Editing an antibody against a muconolactone isomerase domain

The target was a muconolactone isomerase domain-containing protein from Corynebacterium: MSNPYLVIIRATTPDDMDPEVRADLLQRTRDMLPAGFYQVVGQRSVAGILETEDIDAWVAQLPLAPWAEVEVTALRQR

The starting antibody Fv, with each chain numbered sequentially: VH: QVQLVQSGAEVKKPGSSVKVSCKASGGSTSRSFISWVRQAPGQGLEWMGGINRGFSFTNYAQKFQGRVTITADESTSTAYMELSSLRSEDTAVYYCARPQYNGLYIGFWGQGTLVTVSS VL: DIQMTQSPSSLSASVGDRVTITCRASQSVSRYLNWYQQKPGKAPKLLIYAASKLESGVPSRFSGSGSGTDFTLTISSLQPEDFATYYCQQTYSFPYTFGQGTKVEIK

In silico complex, binder last:
Amino acid sequence: MSNPYLVIIRATTPDDMDPEVRADLLQRTRDMLPAGFYQVVGQRSVAGILETEDIDAWVAQLPLAPWAEVEVTALRQR
Amino acid sequence: QVQLVQSGAEVKKPGSSVKVSCKASGGSTSRSFISWVRQAPGQGLEWMGGINRGFSFTNYAQKFQGRVTITADESTSTAYMELSSLRSEDTAVYYCARPQYNGLYIGFWGQGTLVTVSS
Amino acid sequence: DIQMTQSPSSLSASVGDRVTITCRASQSVSRYLNWYQQKPGKAPKLLIYAASKLESGVPSRFSGSGSGTDFTLTISSLQPEDFATYYCQQTYSFPYTFGQGTKVEIK
């Protein structure tokens, strides 16, 4: 059963990370995001709505996960 | 400069659990992912799972799903790996490991903790 | 899970020889391939990261190459201290799997 979640992903990559590695992790992570995710103004964060059957599994597959804080809030249709 | 110090060797009976600790010290200023890797005698390296220090993410290799629990205590900079329902094939050296700032590789390893499972 | 297969499983070589170890991934891991050296009774030591980048303090006789599925670790002139087992590891996707290892023995 697929459920909607508000997802905020904040990058916590260290400043001395290899820039090519950081860029690739960010791009591969963005490639997993459905349409409708937005850059949070003034932050290294993206936010959007994700529908999935297993939010924990989806988060675990994110390339950026070891270098990110991921906040998840369950939603329901109004 | 980062040091990972693990708890001492353990001898356990089949069916029991073991909890290995890994204390990080030294001058890292970044958040880091702590991995657990094991090596049975005469065998290769096997990635078990990991946790980021903020507790926002854990991942376990499917072989260990349901038997392994990885936790962390940020106040003491210590990670833990607990393996339950032990069998003789779980006899191994257990390593904690973390990447250096440059991302996707394990640059720092603990000294290893021998866990022996015997009846 | 991405399977990592090393070749050969073991080899014997003389000091000064050029040694080549290969690692093959069951699907592309891009450049996210590391090489480790492990001596008996010791924790592994990182040699090469991102397929070809040499870790600080590692002698320049070690080099790595490849991308995608086929990777190579080369020791250009084998030294007595290079007796060890070598492992590749992918860090492209979880679980971060290792190859089975290649044992290098000095004749």
């Amino acid at each position: 059963m697929s459920n909607p979640y508000l997802v905020i992903i904040r990058a916590t990559t260290p400043d001395d990370m290899d820039p090519e590695v950081r860029a690739d992790l960010l791009q591969r992570t963005r490639d997993m995001l459905p349409a409708g995710f937005y850059q949070v103004v003034g932050q290294r964060s993206v936010a959007g709505i994700l529908e999935t059957e297993d939010i924990d599994a989806w988060v675990a597959q994110l390339p950026l996960a070891p270098w990110a804080e991921v906040e998840v809030t369950a939603l329901r249709q109004r | 400069q980062v040091q990972l110090v693990q708890s001492g060797a353990e001898v356990k009976k089949p069916g029991s659990s073991v909890k290995v600790s890994c204390k990080a010290s030294g001058g890292s200023t970044s958040r880091s992912f702590i991995s657990w890797v094991r090596q049975a005698p005469g065998q290769g390296l096997e990635w078990m799972g990991g946790i980021n220090r903020g507790f926002s993410f854990t991942n376990y290799a499917q072989k260990f799903q349901g038997r392994v629990t990885i936790t962390a205590d940020e106040s003491t900079s210590t990670a833990y790996m607990e393996l339950s329902s032990l069998r003789s094939e779980d006899t191994a050296v257990y390593y904690c490991a973390r990447p250096q700032y440059n991302g996707l590789y394990i640059g720092f390893w603990g000294q290893g903790t021998l866990v022996t499972v015997s009846s | 899970d991405i399977q990592m297969t090393q070749s050969p499983s073991s080899l014997s070589a003389s000091v000064g020889d050029r040694v080549t170890i290969t690692c093959r991934a069951s699907q592309s891991v891009s450049r996210y391939l590391n090489w480790y050296q492990q001596k008996p009774g010791k924790a592994p030591k990182l040699l090469i990261y991102a397929a070809s980048k040499l870790e600080s303090g590692v002698p320049s006789r070690f080099s790595g190459s490849g991308s995608g599925t086929d990777f190579t670790l080369t020791i250009s002139s084998l030294q007595p201290e290079d007796f060890a087992t070598y492992y590749c590891q992918q860090t492209y996707s979880f679980p971060y799997t290792f190859g089975q290892g290649t044992k290098v023995e000095i004749k």

All structures and binding effects here were computed, and none was tested experimentally.

We began with serine in place of H:Pro99 and lysine in place of H:Asn102, both in CDR-H3. (H: and L: mark the antibody's heavy and light chains; unprefixed residues are the target's.) The starting design had no reliable pose, so the old contacts were unknown. At first pass, the pair seemed to help predicted binding greatly, and it became the current lead. H:Ser99 made no lasting contact, and H:Lys102 only grazed Asp16, Met17, Asp18 and Val21. That explained little, though removing proline may have let the loop reshape.

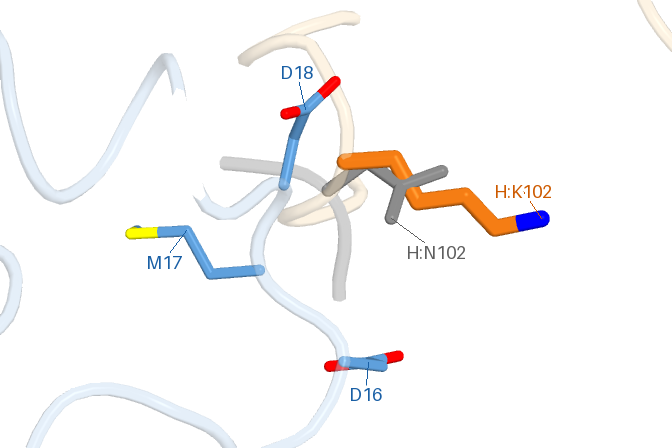
Lysine (orange) in place of H:Asn102 (gray), with target residues Asp16, Met17 and Asp18 in blue. In every panel, a dashed line is a polar contact in that particular model; the description keeps to bonds found in a majority of the models.

Next came phenylalanine in place of both H:Tyr101 and, in CDR-L1, L:Tyr32. The first tyrosine lay against Pro14, Asp16, Met17 and Trp67; the second touched Val21 and hydrogen-bonded to Asp24. These edits left a far weaker predicted binder, with no dependable pose. Both removed a hydroxyl, and I would suspect the one that could bond to Asp24.

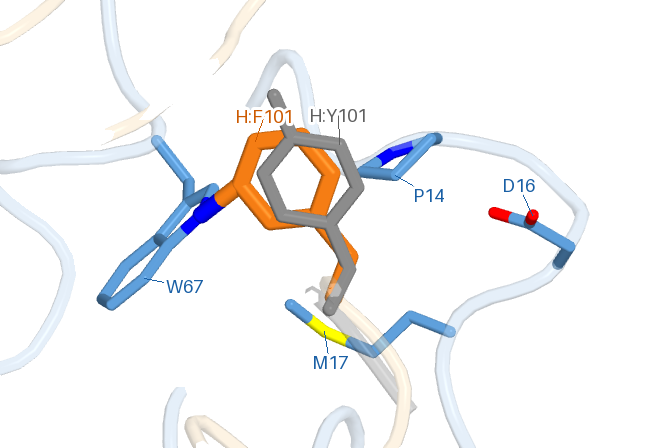
Phenylalanine in place of H:Tyr101, with Pro14, Asp16, Met17 and Trp67.

Then we had glutamate in place of H:Lys102, phenylalanine in place of H:Leu104, which rested on Val21 and Trp67, and glutamine in place of L:Tyr32, the partner of Asp24. The predicted outcome was a large loss of affinity. No clear pose emerged. Negative charge near Asp16 and Asp18, extra bulk or the missing tyrosine could each have contributed.

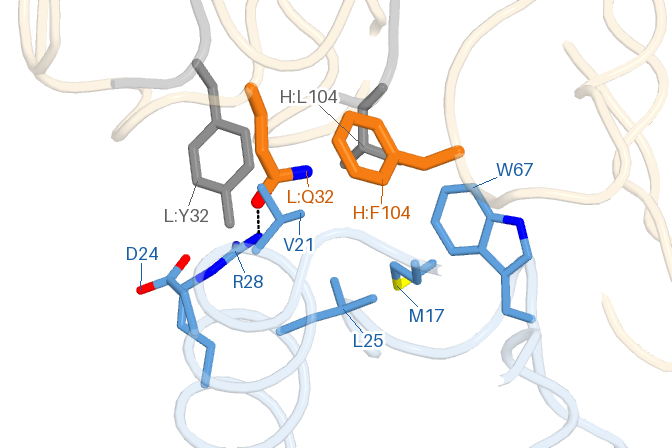
Phenylalanine in place of H:Leu104 and glutamine in place of L:Tyr32, with Val21, Asp24 and Trp67.

Now consider leucine in place of H:Tyr101, the residue against Pro14, Asp16, Met17 and Trp67. This single edit seemed to help modelled binding, and it entered the current lead. Leucine kept all four neighbours, so the aromatic ring was dispensable. Perhaps a compact hydrophobic side chain fitted more comfortably between them.

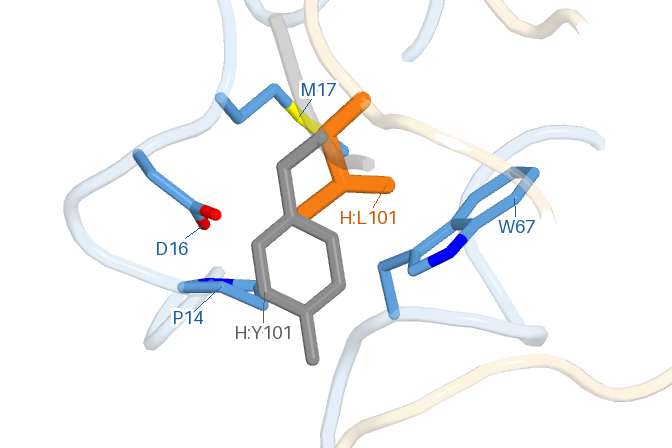
Leucine in place of H:Tyr101, with Pro14, Asp16, Met17 and Trp67.

The next variant had proline in place of L:Tyr32, which bonded to Asp24, and glutamate in place of L:Ser93, which brushed Arg28 from CDR-L3. It left the antibody a weaker binder in the model. Proline only skimmed Asp24 and Arg28, and glutamate found no steady partner. The heavy chain gained some contacts, but H:Phe55 lost Pro14 and Pro66, suggesting that the whole interface had shifted.

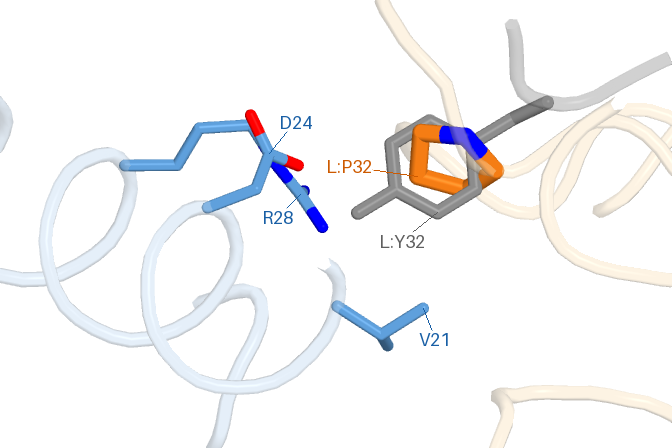
Proline in place of L:Tyr32, with Val21, Asp24 and Arg28.

We then saw aspartate in place of H:Asn59, a CDR-H2 residue lightly touching Ala60, and arginine in place of H:Leu101, which sat by Pro14, Met17 and Trp67. Predicted affinity fell sharply, and the pose became uncertain. A long, charged side chain probably suited that largely nonpolar patch poorly, though the aspartate may have shared the blame.

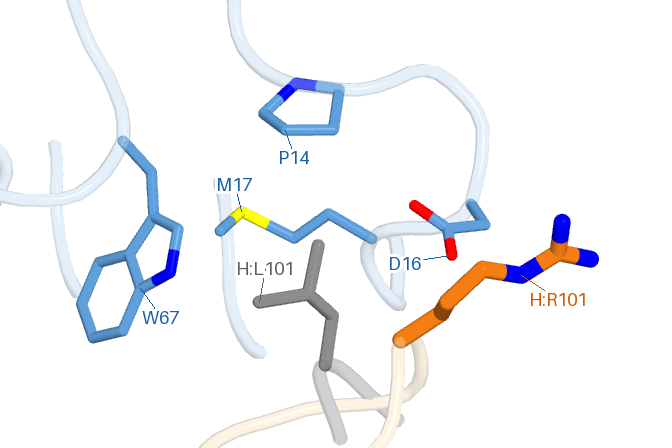
Arginine in place of H:Leu101, laid onto the earlier pose, with Pro14, Asp16, Met17 and Trp67.

Another variant put methionine in place of H:Asn52, which hydrogen-bonded from CDR-H2 to the Pro66 backbone, and alanine in place of H:Leu101, with its four neighbours. The pair seemed to hurt predicted binding. Methionine leaned on Pro66 and Trp67 without the bond, alanine reached only Pro14 and Trp67, and H:Phe55 lost contacts. A new salt bridge from L:Lys53 to Asp18 apparently could not compensate.

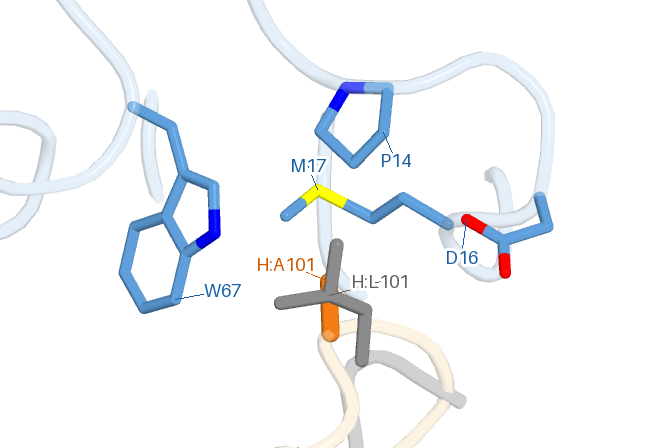
Alanine in place of H:Leu101, with Pro14, Asp16, Met17 and Trp67.

Take next leucine in place of H:Ser99 and asparagine in place of H:Gln100, where neither old residue touched the target consistently. These edits left a stronger predicted binder, and both joined the current lead. H:Leu99 now met Trp67, while H:Asn100 still had no regular partner. Extra hydrophobic cover for the tryptophan was the likely reason, although neither edit was tried alone.

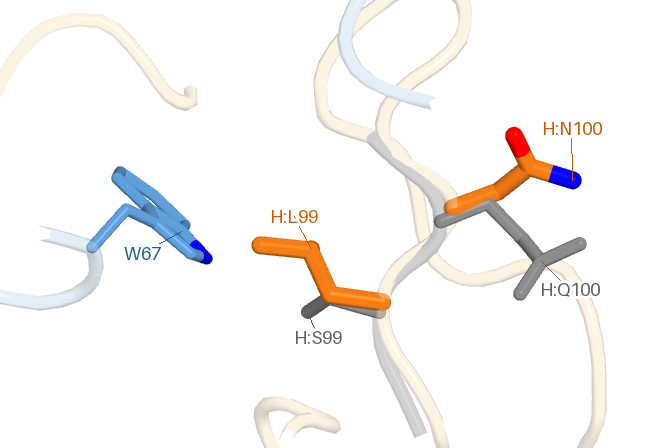
Leucine in place of H:Ser99 and asparagine in place of H:Gln100, with Trp67.

In CDR-H2 came asparagine in place of H:Phe55, whose ring lay across Pro14, Pro66, Trp67, Ala68 and Glu69. The prediction was essentially no change in affinity, so phenylalanine stayed. Asparagine hydrogen-bonded to the backbone of Ala65, Pro66 and Ala68, while H:Leu101 lost touch with Asp16. Polar bonds apparently made up for the lost packing.

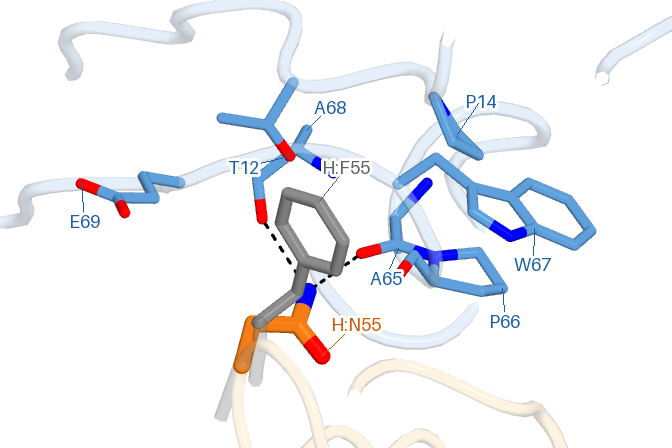
Asparagine in place of H:Phe55, with Pro14, Ala65, Pro66, Trp67 and Ala68.

Then came tyrosine in place of H:Asn52 and valine in place of L:Tyr32, whose hydrogen bonds had gone to the Pro66 backbone and Asp24, respectively. This seemed to hurt computed binding badly, leaving no trustworthy pose. Valine could not bond to aspartate, and tyrosine may have been too large beside Pro66.

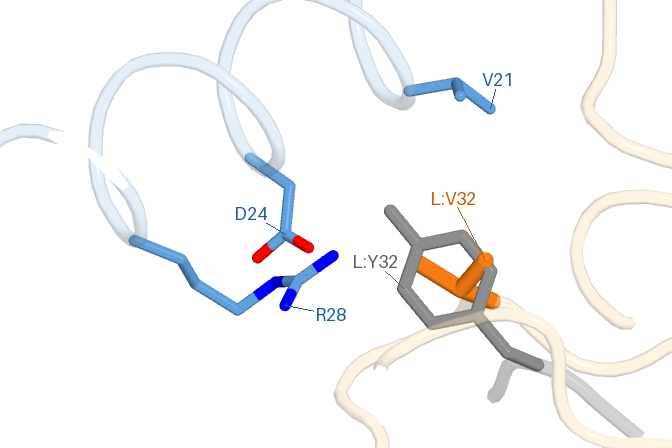
Valine in place of L:Tyr32, with Val21, Asp24 and Arg28.

The following variant had tyrosine in place of H:Phe57, aspartate in place of H:Leu101 and phenylalanine in place of L:Tyr96. H:Phe57 covered Ala60, Ala65 and Pro66 from CDR-H2; H:Leu101 filled its patch and shared a backbone hydrogen bond with Asp18; L:Tyr96 grazed Trp67 from CDR-L3. The result was a much weaker predicted binder. H:Tyr57 bonded to the Ala60 backbone and L:Lys53 paired with Asp18, but L:Phe96 had no steady contact and H:Phe55 lost packing. H:Asp101 made only a backbone bond to Trp67, so abandoning the hydrophobic patch was my main suspect.

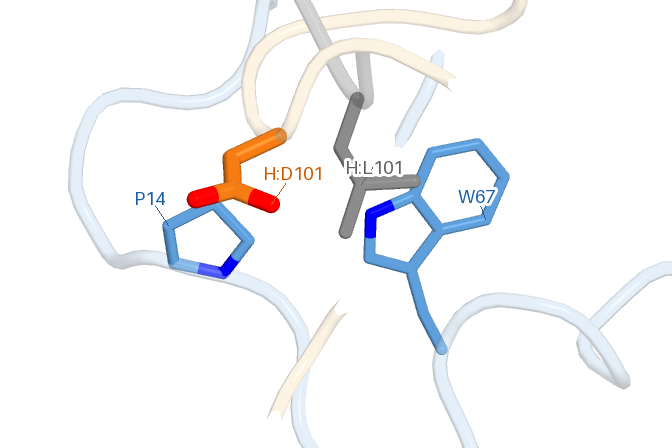
Aspartate in place of H:Leu101, the old binder laid onto the new pose, with Pro14 and Trp67.

What about lysine in place of H:Phe57, the ring over Ala60, Ala65 and Pro66? Here the predicted outcome was a steep loss of affinity. Lysine made only glancing contacts with Val59, Ala65, Ala68 and Val70, and H:Phe55 slipped off Pro14 and Pro66. This nonpolar surface probably favoured a broad ring over a flexible, charged chain.

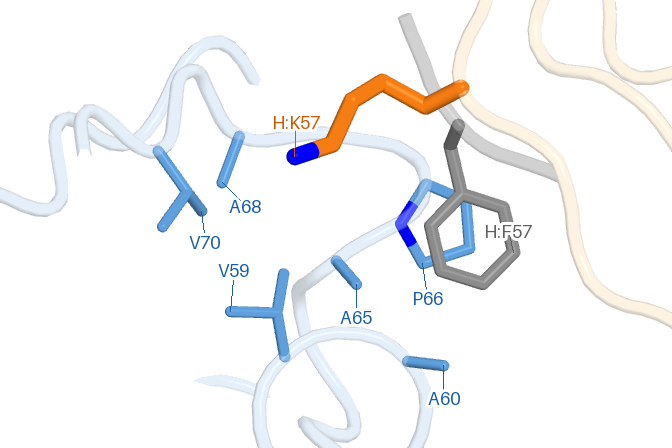
Lysine in place of H:Phe57, with Val59, Ala60, Ala65 and Pro66.

Tyrosine in place of H:Phe57, over that same surface, then came with two CDR-L3 edits: phenylalanine in place of L:Tyr92, which lay on Arg28, and arginine in place of L:Phe94, which touched Pro66. Together they seemed to help predicted binding, and all three entered the current lead. H:Tyr57 kept the packing and bonded to the Ala60 backbone. L:Arg94 stayed on Pro66 and bonded to the backbone of Ala60 and Leu62. L:Phe92 preserved both packing and a backbone bond with Arg28, and H:Leu104 gained Leu25. Adding hydrogen bonds without sacrificing packing plausibly explained the gain, though no single edit could claim it.

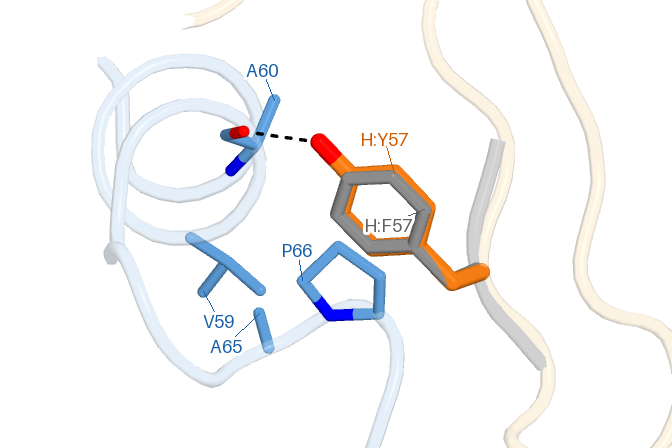
Tyrosine in place of H:Phe57, with Val59, Ala60, Ala65 and Pro66.

Next we had arginine in place of L:Tyr32, still bonded to Asp24, and tryptophan in place of L:Phe92, beside Arg28. These left a far weaker binder by prediction, without a settled pose. Arginine might have paired with Asp24, but perhaps it was repelled by Arg28, or the tryptophan crowded the site.

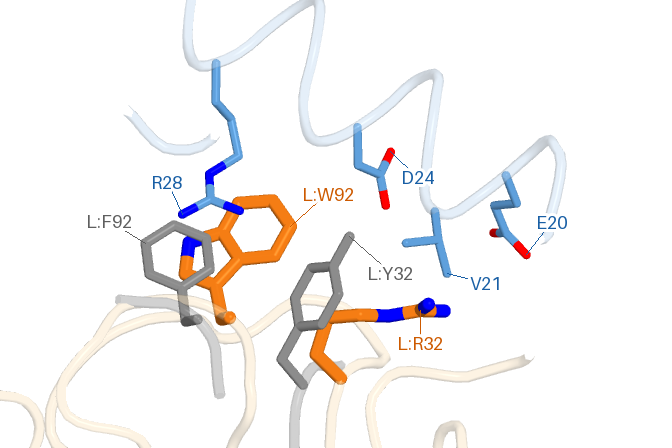
Arginine in place of L:Tyr32 and tryptophan in place of L:Phe92, with Asp24 and Arg28.

We also saw valine in place of H:Leu104, which nestled against Val21, Leu25 and Trp67, and arginine in place of L:Tyr96, at the edge of Trp67. The predicted outcome was a large drop in affinity, with no convincing pose. Valine may have been too short, or arginine may have brought unwelcome charge beside the tryptophan.

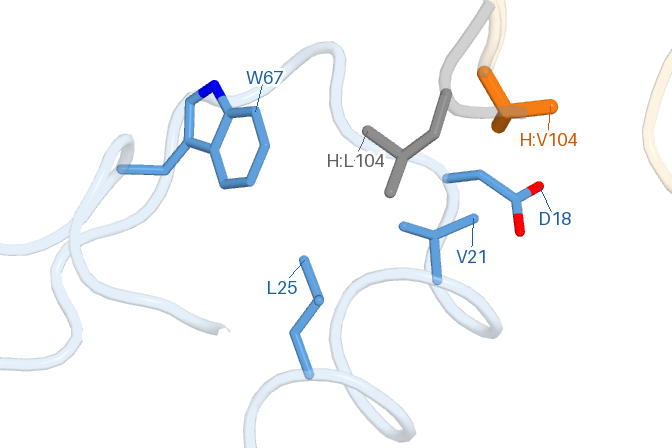
Valine in place of H:Leu104, laid onto the earlier pose, with Val21, Leu25 and Trp67.

The best design was therefore the variant that introduced L:Arg94. It also carried H:Tyr57, H:Leu99, H:Asn100, H:Leu101, H:Lys102 and L:Phe92, and had a confident modelled interface and far better predicted binding than the start.

Its sequence was: VH: QVQLVQSGAEVKKPGSSVKVSCKASGGSTSRSFISWVRQAPGQGLEWMGGINRGFSYTNYAQKFQGRVTITADESTSTAYMELSSLRSEDTAVYYCARLNLKGLYIGFWGQGTLVTVSS VL: DIQMTQSPSSLSASVGDRVTITCRASQSVSRYLNWYQQKPGKAPKLLIYAASKLESGVPSRFSGSGSGTDFTLTISSLQPEDFATYYCQQTFSRPYTFGQGTKVEIK

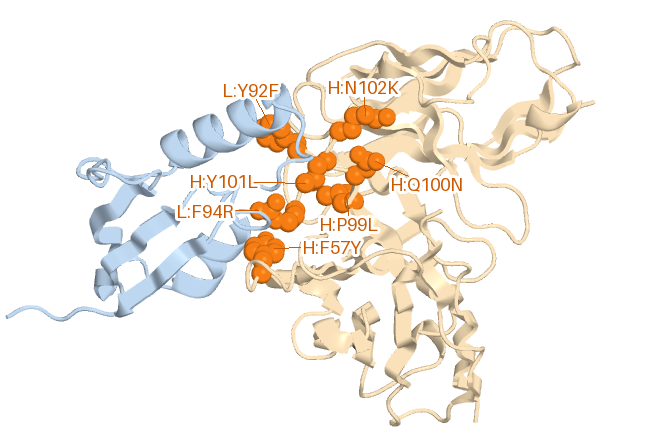
The final complex, with the target pale blue, the binder pale orange and the changed side chains as orange spheres.

So what did this target want? The predictions favoured hydrophobic cover around Pro66 and Trp67, from H:Phe33 in CDR-H1, H:Phe55 and leucines at H:99, H:101 and H:104, with the latter two also reaching Met17 and Val21, respectively. They favoured a ring at H:57, and hydrogen bonds to the target's backbone from H:Asn52, H:Tyr57, H:Asn59 and L:Arg94. Asparagine served about equally well at H:55. On the nearby helix, they favoured L:Tyr32 at Asp24 and L:Phe92 against Arg28.

The clearest thing to avoid was lysine at H:57. Charged or tiny residues at H:101, and every replacement tried for H:Asn52, H:Leu104 or L:Tyr32, also accompanied weaker predicted binding, though always alongside other edits.